User: The target is fluoroacetyl-CoA thioesterase from Bacteroidales, with this sequence: MELNIPESLIYEIKQTVASEHTAKAYGSGLAEVYATPAMIALMENAAYKSIEEFLPEGYSSVGMEINMQHLKATLPGKEVKAISKVTDVDGRKVTFEIKVFENEELAGSATHRRFVINSQRFMEKLNS

The starting nanobody is: QVQLQESGGGLVQAGGSLRLSCAASGRTSSLNAMGWFRKAPGKEREFVAAIHRDFDDPYYADSVKGRFAFSRDNAKNTVYLQMNSLKPEDTAVYYCVAGPRRNYTLDAEETYDYWGQGTQVTVSS

Here is the predicted structure of the unmutated complex.
């Protein structure tokens, strides 16, 4: 199938870091700072939402890989912004560059790849 | 408010080069992207190139990729378009553009709230 996802697509979302987003809450460490896995979830959320409106009805995307750096610690109560950019569309594979900022300071960056699926067929295959 | 001032247009022979500049003034801290569109006689405006402030790589229209190079000077709030290997079909008024809204495509006209007056580029055969 031919997807009409623009290769110039930019999408941003914001999140206020809450107690449930900390490493302590995630079980990924003892510090009460924004957890690396929570930042990864925000990054994937930005990427998937950016392309969702361009997908046919009944289609969505699943993550294939993410290569990420967590560059700055963020305290609860602070706001972060994730920005995704589509860098390549190859059939059903979509590649992103994603950055996360606290204010204007880079807090994380990633390359990420997603695969576009028909949700019903995908779940039927897994349940067979 | 943001004001955009283009410069660097002119007449050049095919195969030649020109460098366009666009200086932004006013409330420039609100800008997330800057770029260039062009309008040739009898054609619709078309996207040329743009860059988002948070990414290093410009996005180019296929028709200019490899011939045009976009750059920026953040200290001067200025972007440049180096146009090499110019062809007669590159003849157009080139508009500097700036914006935008959140959640956009860099090549859509609707992305950009601010447009310069344009600078004429004429490529003779």

Model: All structures and binding effects discussed here are computed by a model, not measured.

User: Relative to the starting design, is the R53N, F55D variant a tighter or a looser binder?

Model: It is predicted to be far looser, so the starting design remains the baseline. In the binder's CDR2 loop, F55 rests against target I10, I83, S84, K85, E97 and K99, while R53 grazes target E104. The variant cannot be placed reliably on the target. Putting a charge where a ring covers nonpolar surface is a plausible cause, though R53N may contribute.

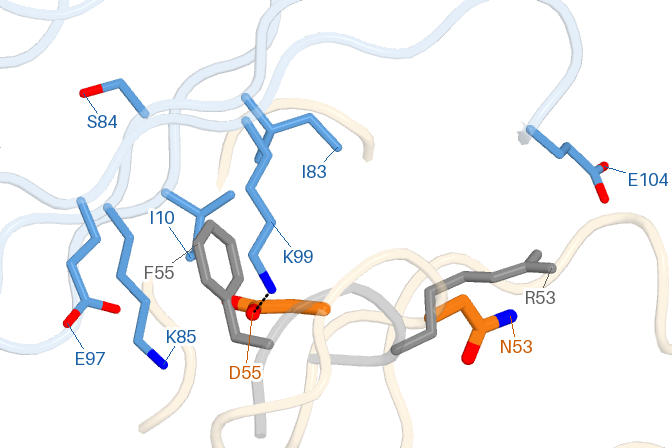
F55D and R53N are shown with old side chains in gray, new ones in orange, and target residues, including I10, I83, K85 and E104, in blue. Throughout, dashed lines are the polar contacts of just the one model drawn; only those that persist from model to model count as bonds in the text.

User: If P100E, R102G and T105L are made in CDR3, does binding suffer?

Model: No, predicted binding improves, and all three mutations join the baseline. Binder L105 lies against target P6 and L9 as threonine does, but offers these nonpolar neighbors more hydrocarbon. R102G gives up a salt bridge to target E12 and removes a positive charge near target K14. Binder position 100 makes no lasting contact either way. Nearby, binder L106 gains packing against target I10 and loses one of its hydrogen bonds to target S8. No single mutation can be credited.

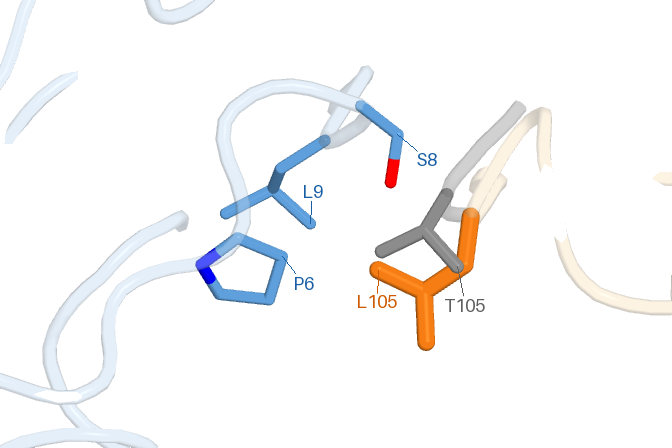
T105L is shown beside target P6, S8 and L9.

User: Does the N103L variant lose affinity for the target?

Model: Yes, predicted affinity is lost, so the baseline keeps N103. This CDR3 asparagine sits against target Y11 and hydrogen bonds to the backbone of target E12. Leucine does neither and only brushes target I10. The side chains are similar in size, which suggests that the polar amide matters.

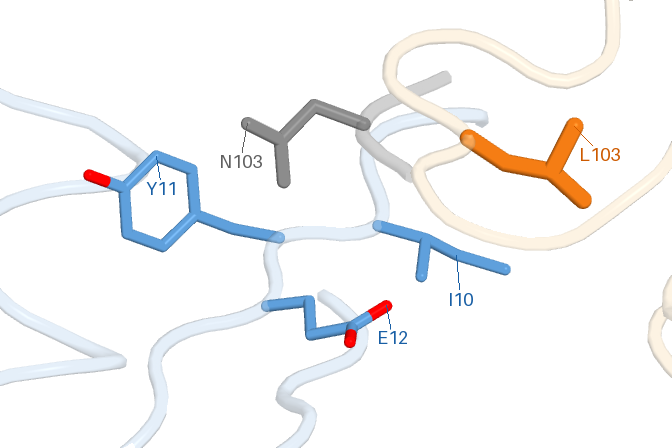
N103L is shown with target I10, Y11 and E12.

User: Imagine a binder that differs from the baseline only by F55W. How does its affinity compare?

Model: Its computed affinity is lower, and F55 stays. Tryptophan still reaches target I83, K85, E97 and K99, but loses phenylalanine's contacts with I10 and S84. The larger ring probably fits this patch less well.

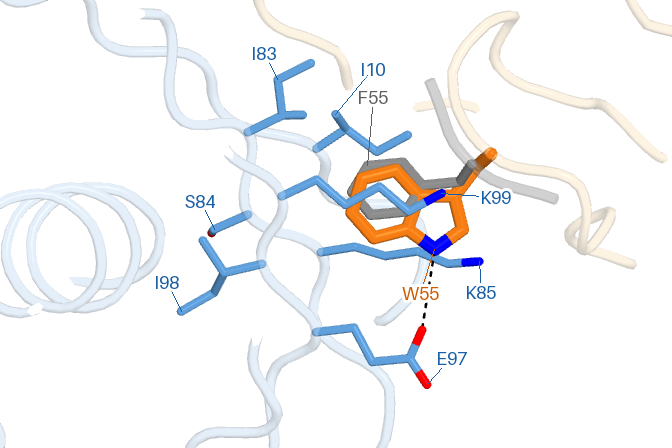
F55W is shown among target residues including I10, I83, S84 and K99.

User: Is a variant with H52W and R53Y tighter or looser than the baseline?

Model: Far looser in the prediction, so both mutations are dropped. In the baseline's CDR2, H52 nestles against target I10 and I83, and R53 now forms a salt bridge with target E104. No dependable bound arrangement emerges for the variant. Crowding by tryptophan, loss of the charge pair, or both could be responsible.

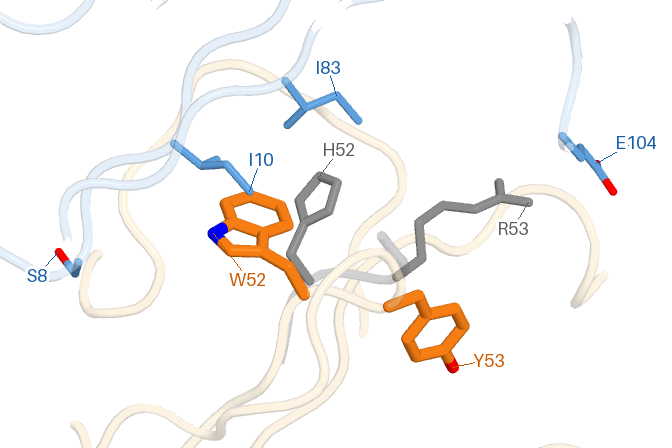
H52W and R53Y are shown near target S8, I10, I83 and E104.

User: Would binding suffer with F55Y, D57Q and N103F?

Model: Yes, modelled binding suffers badly, and the baseline stands. The variant's position on the target is uncertain, so only the old contacts offer clues. N103F removes the amide that bonds to target E12, and F55Y adds a hydroxyl to a closely surrounded ring. Binder D57, in CDR2, bonds to target K85 through its backbone, which glutamine could in principle also do.

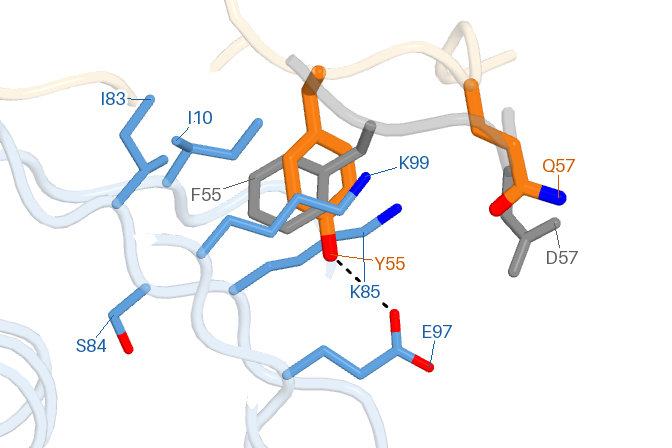
F55Y and D57Q are shown with target residues including I83, K85 and E97.

User: Does a variant carrying H52L, D57I and G102I lose affinity?

Model: Yes, a large loss is predicted, and none is kept. The model finds no convincing complex. Leucine replaces the flat histidine ring against target I10 and I83, while isoleucines replace the aspartate beside target K85 and the glycine skimming target E12. These branched side chains may distort the loops, but their effects cannot be separated.

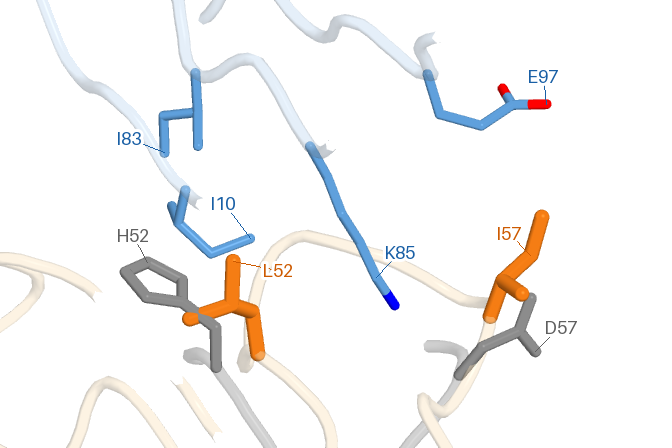
H52L and D57I are shown beside target I10, I83, K85 and E97.

User: Suppose the baseline takes on D54W, F55E and Y59T. How does affinity compare?

Model: It is expected to be much lower, so the baseline is unchanged. Before mutation, binder D54 pairs with target K81 and touches I83 and F101, while binder Y59 leans on target E7 and S8. Afterward, no binding mode is trustworthy. These CDR2 mutations remove a salt bridge and strip the rings from positions 55 and 59, and the new glutamate may also repel target E97.

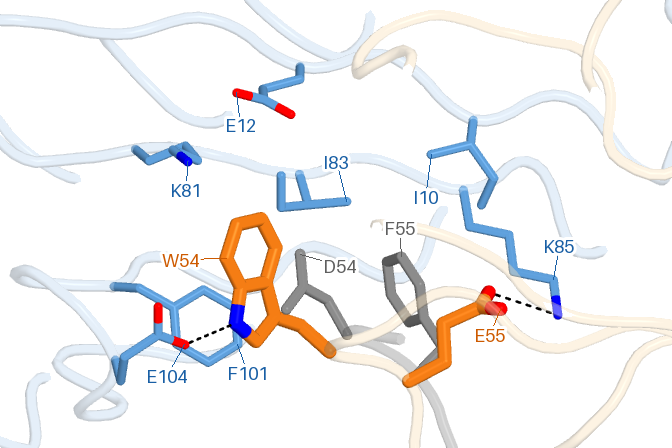
D54W and F55E are shown with target residues including K81, I83, K85 and F101.

User: Do N103A, Y104F and L105N make a tighter or a looser binder?

Model: A looser one, the model predicts, and the set is not carried forward. Binder A103 still touches target Y11 but loses the hydrogen bond to E12. Binder F104 keeps its backbone bond to target I10 but no longer packs there. Binder N105 retains target P6 and trades contact with L9 for a hydrogen bond to S8. The bond from binder D57 to target K85 also disappears. Any of these losses could matter.

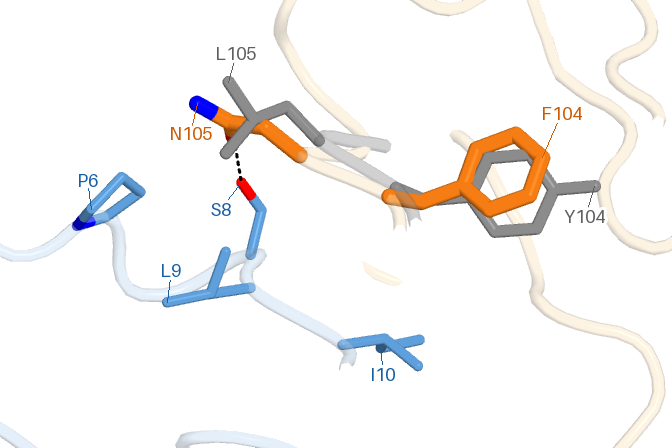
Y104F and L105N are shown along target P6, S8, L9 and I10.

User: If H52V, G102R and N103M are made, does binding suffer?

Model: Yes, predicted binding falls sharply, and the baseline holds. The variant has no well-defined place on the target. Arginine at binder position 102 is tolerated in the starting design, so suspicion falls more on the other mutations. Valine may be too short to cover target I10 and I83, and methionine cannot reproduce asparagine's bond to target E12.

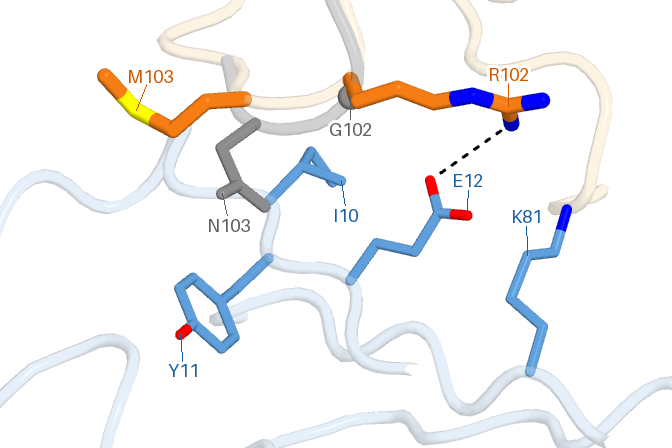
N103M and G102R are shown near target I10, Y11, E12 and K81.

User: Does the F55S, Y104D variant lose affinity?

Model: Yes, computed affinity drops greatly, so neither mutation stays. Both original binder rings lie against target I10, and with small polar replacements the model cannot settle on a complex. The likely cost is lost nonpolar packing from CDR2 and CDR3 at once.

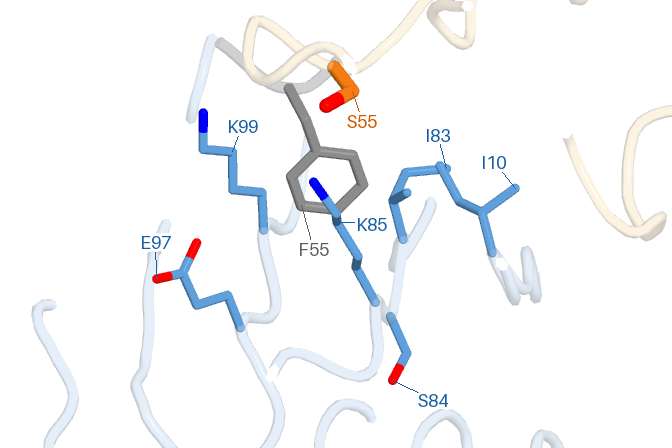
F55S is shown among target residues including I10, I83, K85 and K99.

User: Imagine Y104F as the only change. How does affinity compare?

Model: Predicted affinity is higher, and F104 enters the baseline. Either ring packs against target I10, with the same backbone hydrogen bond, so the contacts do not explain the gain. The result does suggest that the earlier loss with N103A and L105N comes from those companions or the combination.

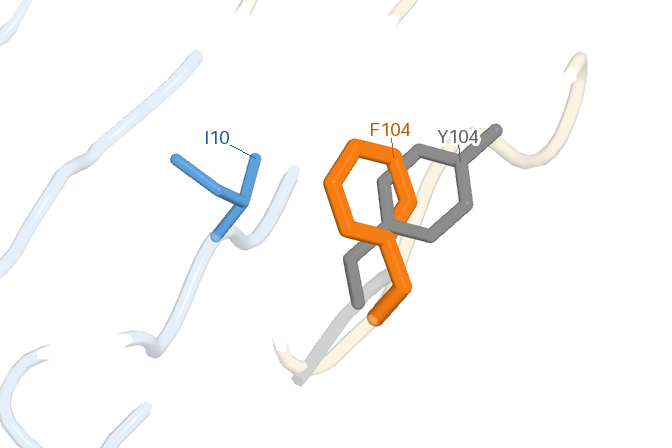
Y104F is shown next to target I10.

User: Against this baseline, is a variant with Y59N, L105Y and L106T tighter or looser?

Model: Much looser by prediction, and it is set aside. Binder N59 hydrogen bonds to target S8 and K85 but leaves E7. Binder Y105 keeps target L9 and reaches target E53 and F54, giving up P6. Binder T106 loses both the backbone pairing with target S8 and the packing against I10, and binder D107 loses its hydrogen bond to S8. The new contacts apparently cannot make up for loosening CDR3 from this stretch.

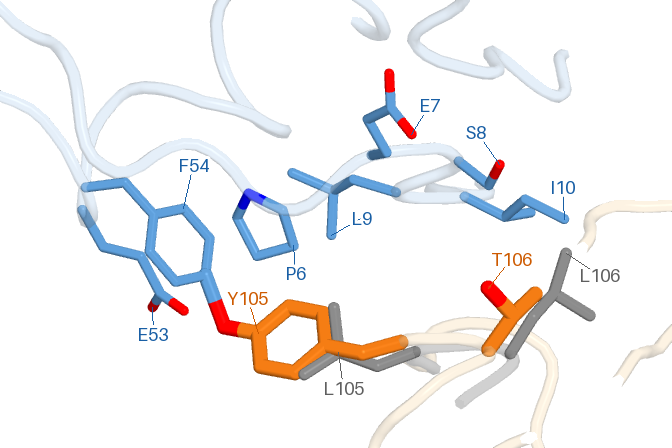
L105Y and L106T are shown with target residues including S8, L9, E53 and F54.

User: Would G102L together with F104Y hurt binding?

Model: Yes, modelled binding suffers greatly, so the baseline keeps G102 and F104. Leucine presses against target E12, which glycine only skims, and tyrosine keeps the same contacts with target I10. Undoing Y104F should cost something, but the larger drop suggests that leucine hurts too. The contacts do not show why, although the loop may need glycine's flexibility.

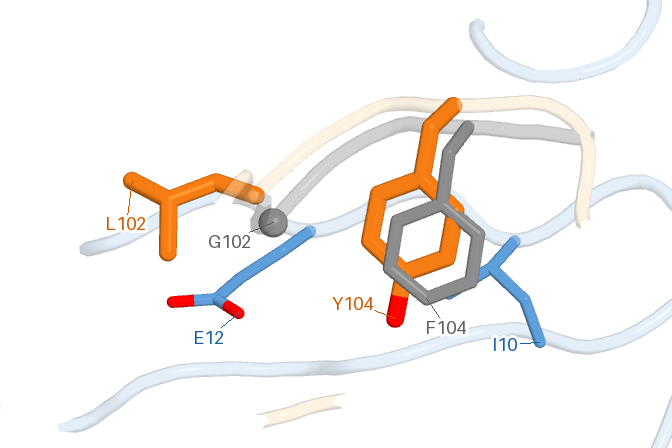
F104Y and G102L are shown beside target I10 and E12.

User: With F104 in the binder, does the F55W variant lose affinity?

Model: Yes, predicted affinity is again lost, and F55 stays. This time tryptophan keeps target I10 but loses I83. Binder H52 also parts from I83, and binder D57 loses its backbone bond to target K85. The details differ between the two trials, but both suggest that the ring is too bulky.

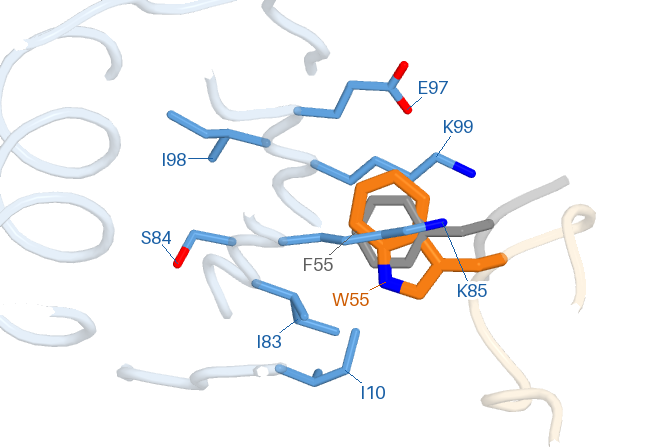
F55W is shown with target residues including I10, I83, K85 and E97.

User: Picture the baseline with D57S and L106E. How does its affinity compare?

Model: Its computed affinity is higher, and it becomes the new baseline. Binder E106 preserves the backbone bond to target S8 and the packing against I10, and adds packing against S8 and a salt bridge to target K85. Binder S57 keeps the backbone bond to K85, while binder F55 loses touch with I10. The new charge pair is an appealing explanation, but removing an acid near target E97 through D57S may also help.

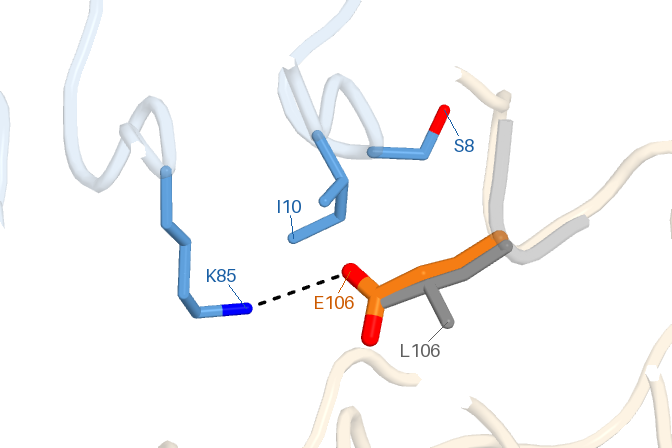
L106E is shown with target S8, I10 and K85.

User: Relative to that baseline, is the F104Y, E106L variant tighter or looser?

Model: Looser, according to the prediction, so neither reversion is kept. Binder L106 retains the backbone bond to target S8 but loses the packing there and the salt bridge to K85. Binder Y104 keeps its contacts, and binder F55 regains target I10. This fits a useful role for the salt bridge without isolating it, since tyrosine is already disfavored at 104.

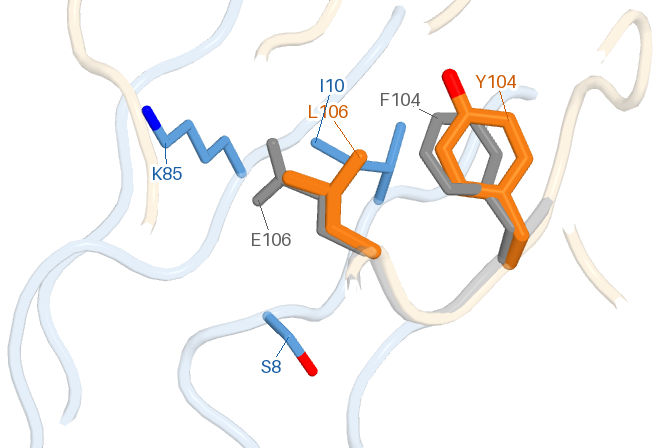
E106L and F104Y are shown near target S8, I10 and K85.

User: Which design comes out best overall?

Model: The design carrying D57S, P100E, R102G, Y104F, T105L and L106E, which has a confidently modelled interface and is predicted to bind far better than the start. Its sequence is: QVQLQESGGGLVQAGGSLRLSCAASGRTSSLNAMGWFRKAPGKEREFVAAIHRDFDSPYYADSVKGRFAFSRDNAKNTVYLQMNSLKPEDTAVYYCVAGERGNFLEDAEETYDYWGQGTQVTVSS

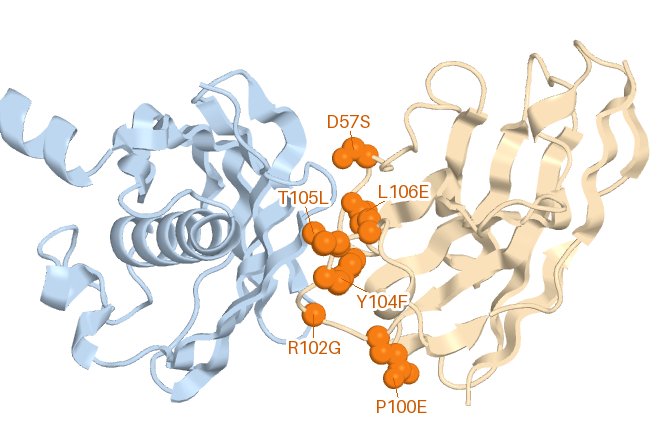
The whole final complex is shown with the target in pale blue, the binder in pale orange and the side chains that differ from the start as orange spheres.

User: What does this target want from a binder?

Model: The predictions favor a CDR2 that covers the strand surface around target I10 and I83. That means phenylalanine at binder position 55, where even tryptophan does worse. Binder H52, R53, D54 and Y59 supply further packing and a salt bridge to target E104, though they are only ever mutated in groups.

In CDR3, they favor backbone hydrogen bonds from binder positions 104 and 106 to target I10 and S8. Single mutations support asparagine at 103, bonding to the backbone of target E12, and phenylalanine over tyrosine at 104. Grouped mutations point less firmly to glycine at 102, leucine at 105 against target P6 and L9, and glutamate at 106 facing target K85, along with serine at 57 in CDR2.

They disfavor small polar, acidic or oversized side chains at binder position 55, nonpolar replacements at 103, and changes that gain new contacts at the expense of CDR3's backbone pairing with the target.